The target is ThiS, a thiamine biosynthesis protein from Saccharospirillaceae: MVTVSFTENLQKHLRCDAVTVKPGTLDEVLAQVFEDYPSLAGYVLDDQGELRKHVMLAIDQQLVQGALPRGQRLDQGSRLHIMQALSGG

The starting binder is a nanobody: QVQLVESGGGLVQAGGSLRLSCAASGFTLPKIAMAWFRRAPGKEREFVAAIDLSLDIPFYTDSVKGRFTISRDHAKNTVSLQMNSLRPEDTAVYYCATEGAGDDSDYWGQGTRVTVSA

All structures and outcomes here are predicted by a model, and none has been measured. Residues are numbered sequentially along each chain, not by an antibody scheme.

At the starting site, the binder's CDR2 and neighbouring framework cover the target's loop from Asp60 to Gln65 and its strand residues Ala58, Arg79, His81 and Met83. CDR3 and other framework residues meet the target's tail, from Leu86 to Gly88. Each variant is compared with its parent, the best design so far.

## Positions 52 and 106

Q: Binder Asp52 hydrogen-bonds to target His81, and binder Asp106 to target Ser87. What happens on changing aspartate 52 to glycine and aspartate 106 to leucine?

A: Predicted binding is weaker, and the parent stays. The variant cannot be placed reliably on the target. Neither new residue can form side-chain hydrogen bonds, a plausible cost, but their effects cannot be separated.

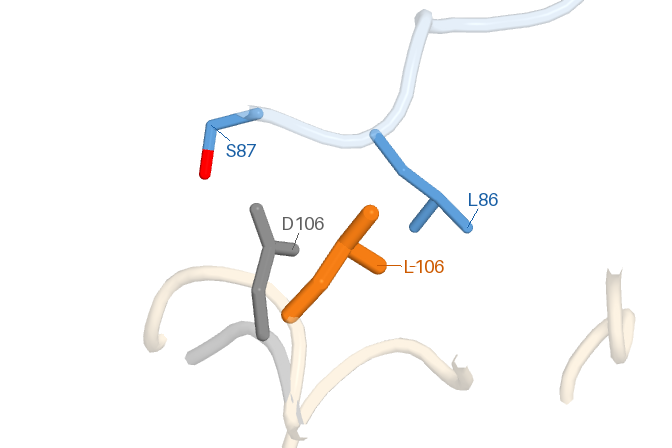
Aspartate 106 to leucine, overlaid on the parent's pose, with the old side chain gray, the new one orange, and target Leu86 and Ser87 blue. These views use one predicted model apiece and draw its polar contacts as dashes; the text counts only contacts that most of the models share.

## Position 33

Q: Ala33, in CDR1, has no consistent contact with the target. What does alanine 33 to leucine do?

A: The modelled interaction gets stronger, and this variant becomes the parent. Leucine reaches target Met83, probably filling hydrophobic space that alanine leaves empty.

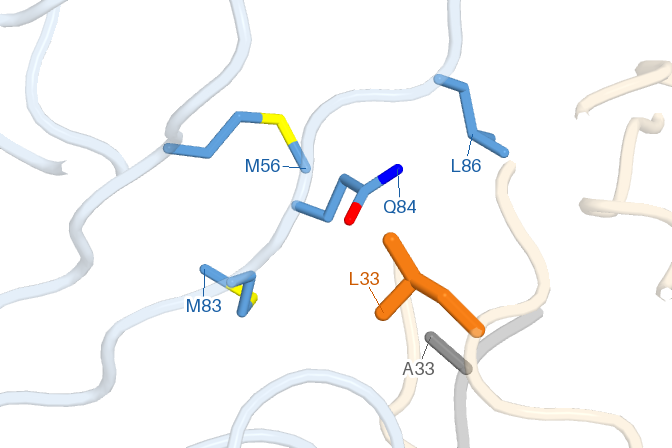
Alanine 33 to leucine, with target Met56, Met83 and Leu86.

## Position 58

Q: Pro58, in CDR2, only grazes target Gln61. How does proline 58 to tyrosine fare?

A: The modelled interface deteriorates sharply, leaving no dependable pose. So light a contact does not explain the loss; proline's rigid ring may shape the backbone for its neighbours.

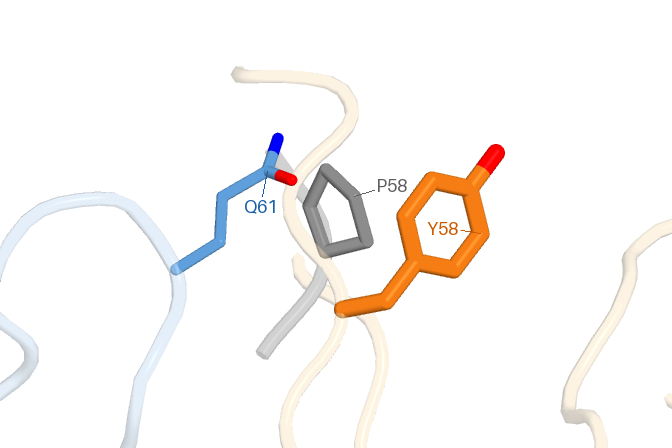
Proline 58 to tyrosine, beside target Gln61.

## Position 52

Q: Asp52, in CDR2, rests against target His81 and hydrogen-bonds to it. What follows from aspartate 52 to histidine?

A: Predicted binding is far weaker, and the binder's placement becomes uncertain. A compact carboxylate probably suits the target's histidine better than a second, bulkier ring does.

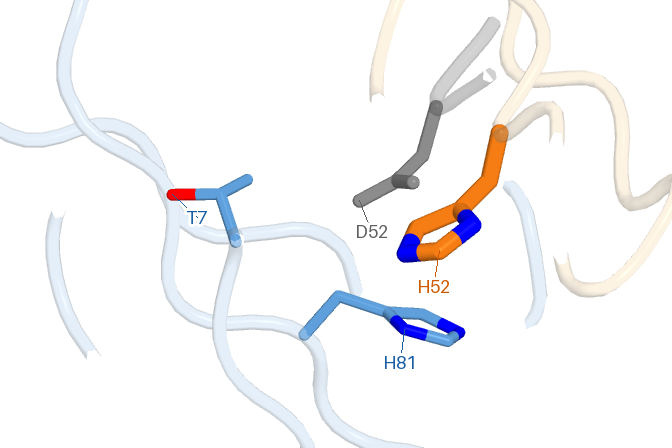
Aspartate 52 to histidine, with target Thr7 and His81.

## Position 55

Q: Leu55, in CDR2, brushes target Ser5 and His81. Does leucine 55 to asparagine matter?

A: It is expected to hurt. Asparagine keeps only a faint touch on target His81, while binder Lys31 gains contact with target Glu8. These shifts offer no clear explanation.

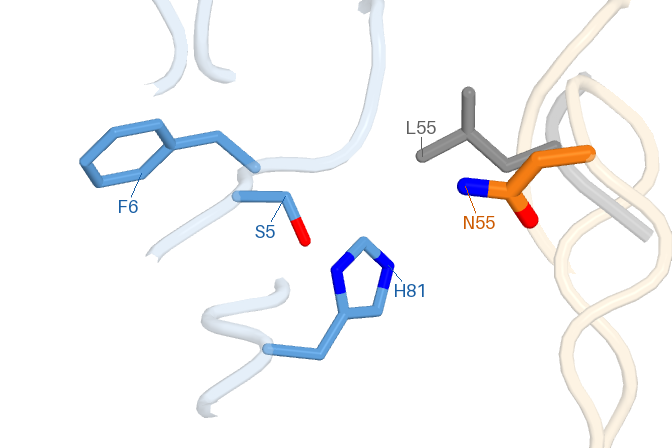
Leucine 55 to asparagine, with target Ser5, Phe6 and His81.

## Position 106

Q: Asp106, in CDR3, lies against target Leu86 and hydrogen-bonds to the backbone and side chain of target Ser87. What about aspartate 106 to glutamine?

A: Predicted binding is essentially unchanged, so the parent stays. Glutamine makes the same contacts, suggesting that the negative charge is dispensable.

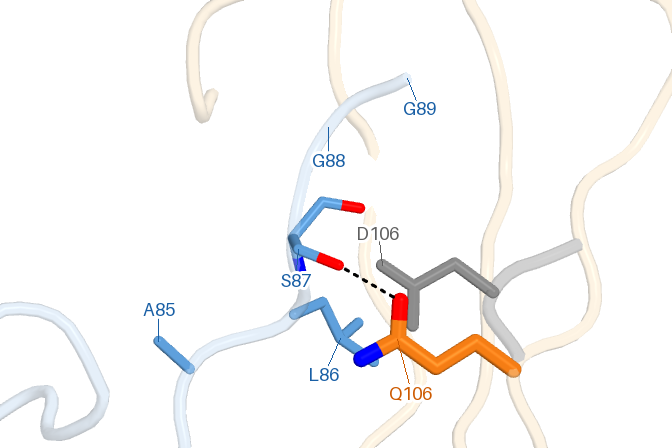
Aspartate 106 to glutamine, along the target's tail from Ala85 to Gly89.

## Positions 57 and 59

Q: In CDR2, Ile57 touches target Arg79, while Phe59 sits against target Ala58, Gln61 and Met83. What comes of isoleucine 57 to glutamine with phenylalanine 59 to asparagine?

A: The modelled interaction gets much weaker, and no trustworthy pose emerges. Trading two hydrophobic side chains for amides probably removes important packing, though either substitution could dominate.

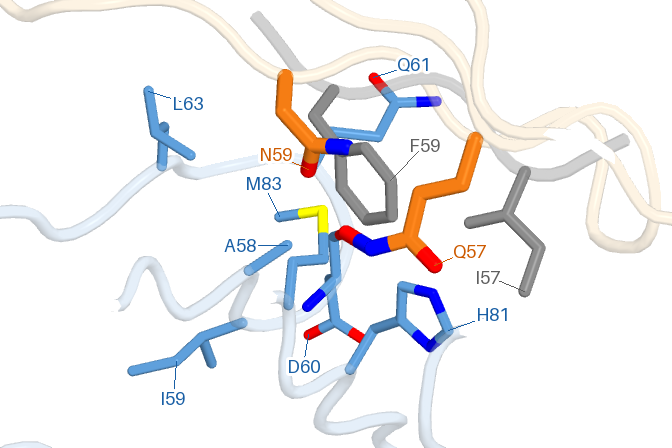
Isoleucine 57 to glutamine and phenylalanine 59 to asparagine, with target Ala58, Gln61, His81 and Met83.

## Positions 100 and 106

Q: In CDR3, Gly100 has no lasting target contact, while Asp106 engages target Leu86 and Ser87. How do glycine 100 to alanine and aspartate 106 to valine fare together?

A: The modelled interface improves, and both carry forward. Ala100 likewise has no regular partner, and Val106 keeps target Leu86 but gives up the hydrogen bonds. A nonpolar neighbour may suit that leucine, or alanine may steady the loop; this variant cannot tell us which.

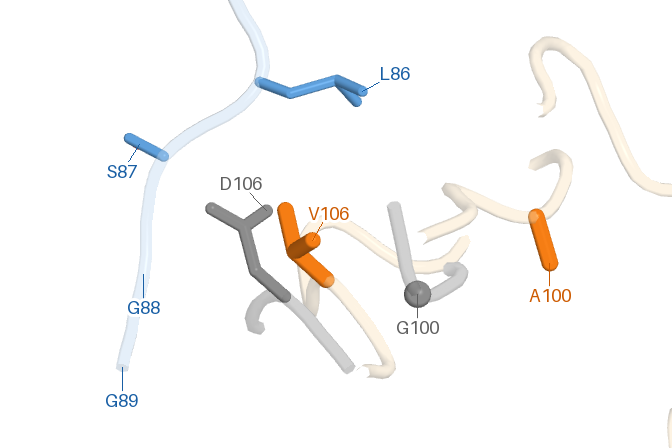
Glycine 100 to alanine and aspartate 106 to valine, with target Leu86 through Gly89.

## A charge at 33

Q: Binder Leu33 now leans on target Leu86. What is the effect of leucine 33 to glutamate?

A: Predicted binding is much weaker, with no reliable arrangement of the complex. Burying a charge among hydrophobic side chains is the likely penalty.

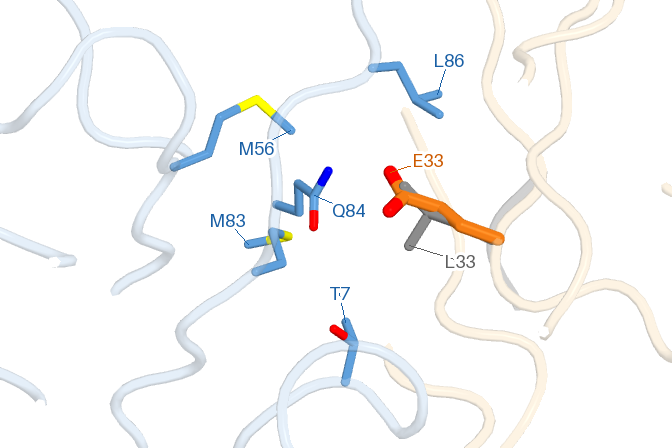
Leucine 33 to glutamate, with target Met56, Met83 and Leu86.

## A longer chain at 33

Q: Starting from the same contact with target Leu86, what does changing the binder's leucine 33 to methionine do?

A: The modelled interaction gets weaker. Methionine reaches target Met56 and Met83 as well as Leu86, so wider contact is no guarantee of improvement. Its flexible chain may cost more to hold in place.

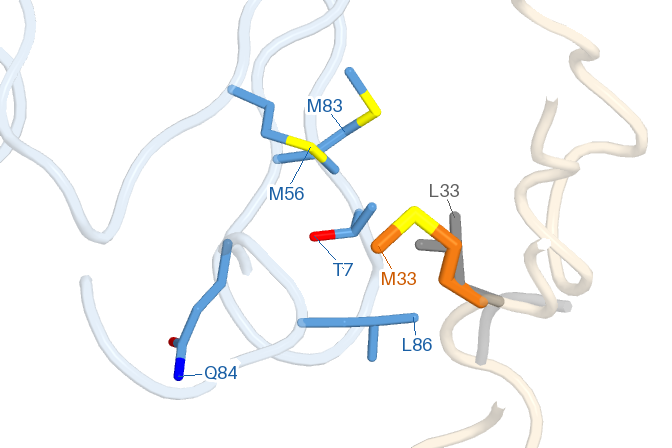
Leucine 33 to methionine, with target Met56, Met83 and Leu86.

## An amide at 33

Q: What if the binder's contact with target Leu86 passes to a side chain of similar size, through leucine 33 to asparagine?

A: The modelled interface deteriorates badly. Asparagine only skims target Thr7 and Leu86, and binder Phe59 loses contact with target Met56. This position appears to need hydrophobic character as well as suitable size.

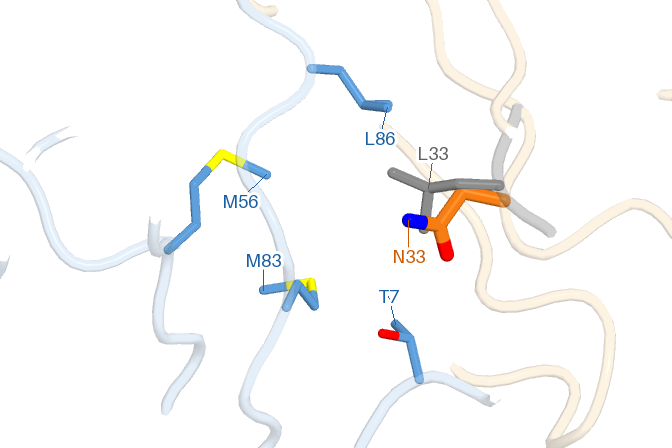
Leucine 33 to asparagine, with target Thr7, Met56 and Leu86.

## Positions 54 and 106

Q: Ser54, in CDR2, lightly touches target Glu8, and binder Val106 meets target Leu86. What follows from serine 54 to tyrosine with valine 106 to isoleucine?

A: The pair is expected to hurt greatly. Tyrosine hardly engages target Glu8, isoleucine touches target Leu86 and Ser87, and binder Glu99 loses its hydrogen bond to target Asn9. Extra bulk at either position may shift the binder.

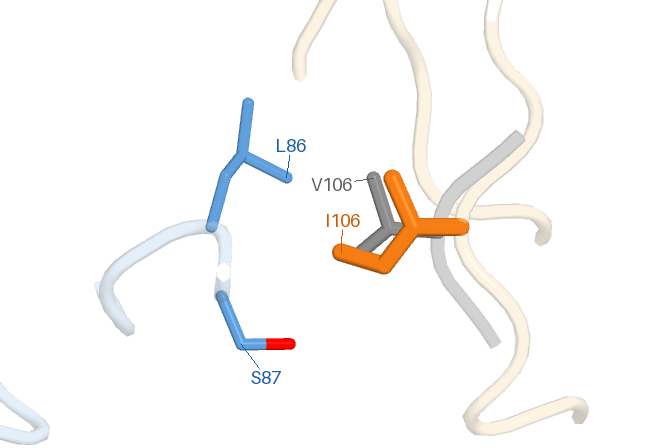
Valine 106 to isoleucine, with target Leu86 and Ser87.

## Positions 54 and 57

Q: Binder Ser54 grazes target Glu8, and binder Ile57 lies against target Arg79 and His81. What follows from serine 54 to asparagine with isoleucine 57 to phenylalanine?

A: Predicted binding is stronger, and both enter the parent. Asparagine hydrogen-bonds to target Glu8, while phenylalanine spans target Asp60, Gln61, Arg79 and His81. Either gain, or both, may outweigh the contacts that binder Pro58, Phe59 and Lys65 lose with target Gln61, Met56 and Asp60, respectively.

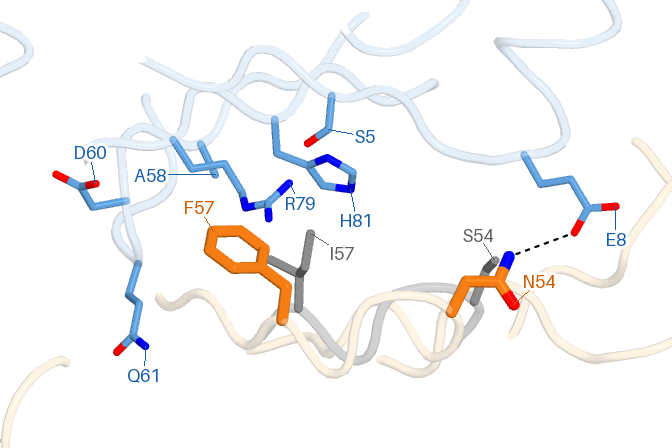
Serine 54 to asparagine and isoleucine 57 to phenylalanine, with target Glu8, Asp60, Gln61, Arg79 and His81.

## A methyl group at 106

Q: Binder Val106 rests on target Leu86. What does valine 106 to alanine do?

A: The modelled interaction gets stronger, giving a new parent. Alanine still touches target Leu86. Binder Trp108 gains a hydrogen bond to the backbone of target Ser87, and binder Glu99 shifts its packing from target Leu86 to Asn9, although binder Ile32 leaves target Thr7. The smaller side chain may let the tail settle closer.

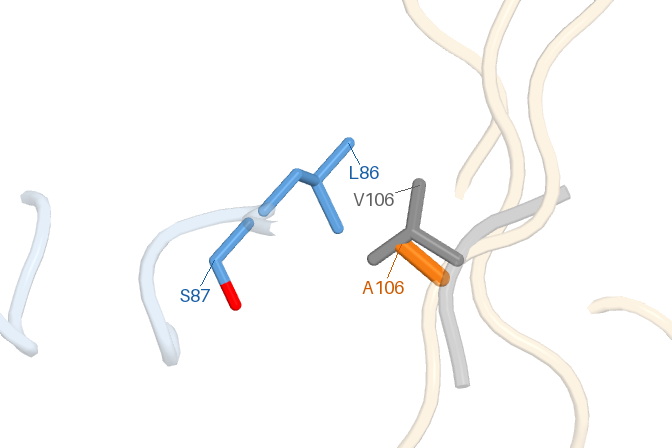
Valine 106 to alanine, with target Leu86 and Ser87.

## Position 54

Q: Binder Asn54 hydrogen-bonds to the negatively charged target Glu8. How does asparagine 54 to arginine fare?

A: Predicted binding is far weaker. Rather than pairing with the glutamate, arginine hydrogen-bonds to target Gln11 and the backbone of target Phe6. It is probably too long for the partner that asparagine reaches.

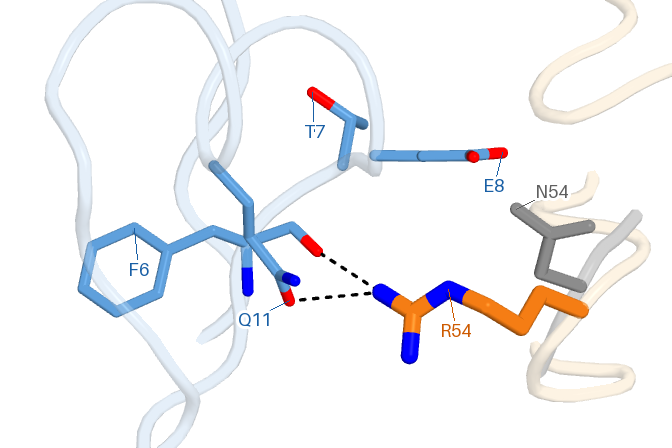
Asparagine 54 to arginine, with target Phe6, Glu8 and Gln11.

## Positions 33 and 104

Q: Binder Leu33 contacts target Leu86, and Asp104, in CDR3, just reaches target Gln84. What about leucine 33 to phenylalanine with aspartate 104 to serine?

A: The modelled interface deteriorates. Phenylalanine keeps target Leu86, while serine finds no stable partner. Binder Glu99 loses its packing against target Asn9, and binder Trp108 its hydrogen bond to target Ser87. The ring may crowd the tail, but the serine could also be responsible.

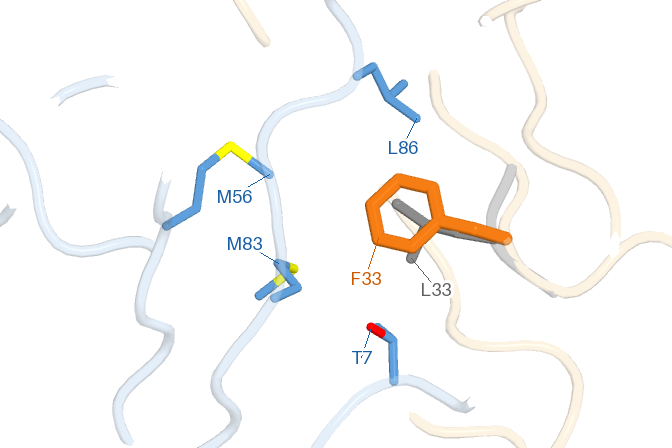
Leucine 33 to phenylalanine, with target Met56, Met83 and Leu86.

## Position 99

Q: Glu99, in CDR3, lies against target Asn9 and hydrogen-bonds to it. What comes of glutamate 99 to phenylalanine?

A: The modelled interaction gets much weaker. The ring lies instead along target Gln84, Ala85 and Leu86. Binder Leu33 moves from target Leu86 to Met83, and binder Ile32 regains target Thr7. Binder Arg45 and Ala100 lose hydrogen bonds to target Gly88 and Asn9, respectively. The new packing apparently cannot replace these polar anchors.

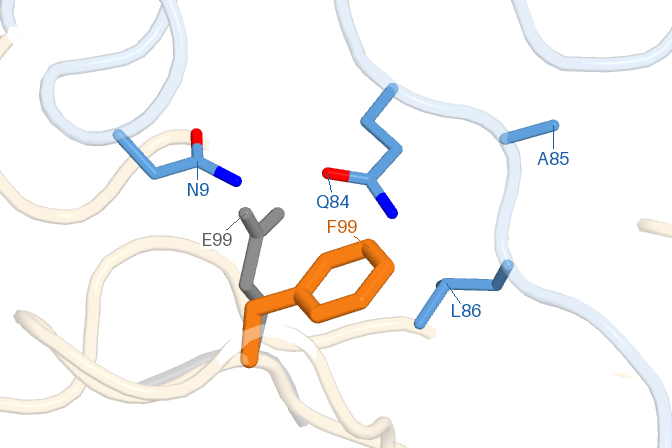
Glutamate 99 to phenylalanine, with target Asn9, Gln84, Ala85 and Leu86.

## What the predictions favor

The best design overall is the valine 106 to alanine variant: QVQLVESGGGLVQAGGSLRLSCAASGFTLPKILMAWFRRAPGKEREFVAAIDLNLDFPFYTDSVKGRFTISRDHAKNTVSLQMNSLRPEDTAVYYCATEAAGDDSAYWGQGTRVTVSA

It differs from the start by Leu33, Asn54, Phe57, Ala100 and Ala106. Its predicted binding is far stronger, and its interface is modelled with confidence.

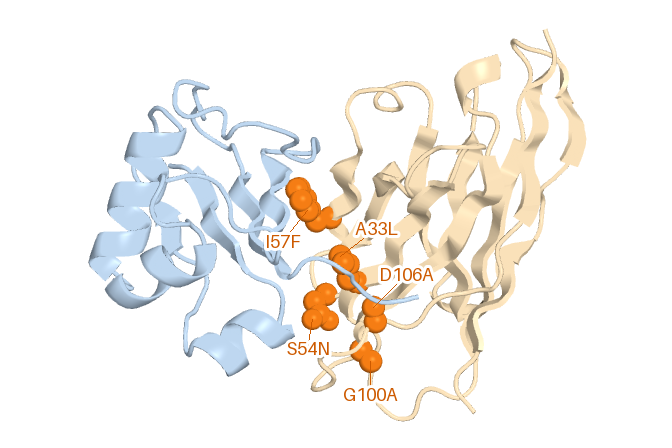
The final complex, with the target pale blue, the binder pale orange, and side chains that differ from the start as orange spheres.

Over the target's strands and adjoining loop, the predictions favor binder Asp52 against target His81, with aromatic Phe57 and Phe59 flanking Pro58, though neither ring is tested alone. Binder Tyr60 pairs its backbone with target Gln61 and Leu63, supported by framework Phe47, Thr61, Asp62 and Lys65.

Around target Leu86, they favor a medium-sized hydrophobic side chain at binder position 33, with leucine the best tried, and a small one at 106. Framework Phe37, Arg45 and Trp108 also hold the tail.

At the target's helix, they favor polar partners of suitable reach: binder Asn54 for target Glu8, and binder Glu99 and the CDR3 backbone for target Asn9.

They argue against glutamate or asparagine at binder position 33, bulky replacements at 52, 54, 58 and 99, giving up Leu55 for asparagine, and making 57 and 59 polar together.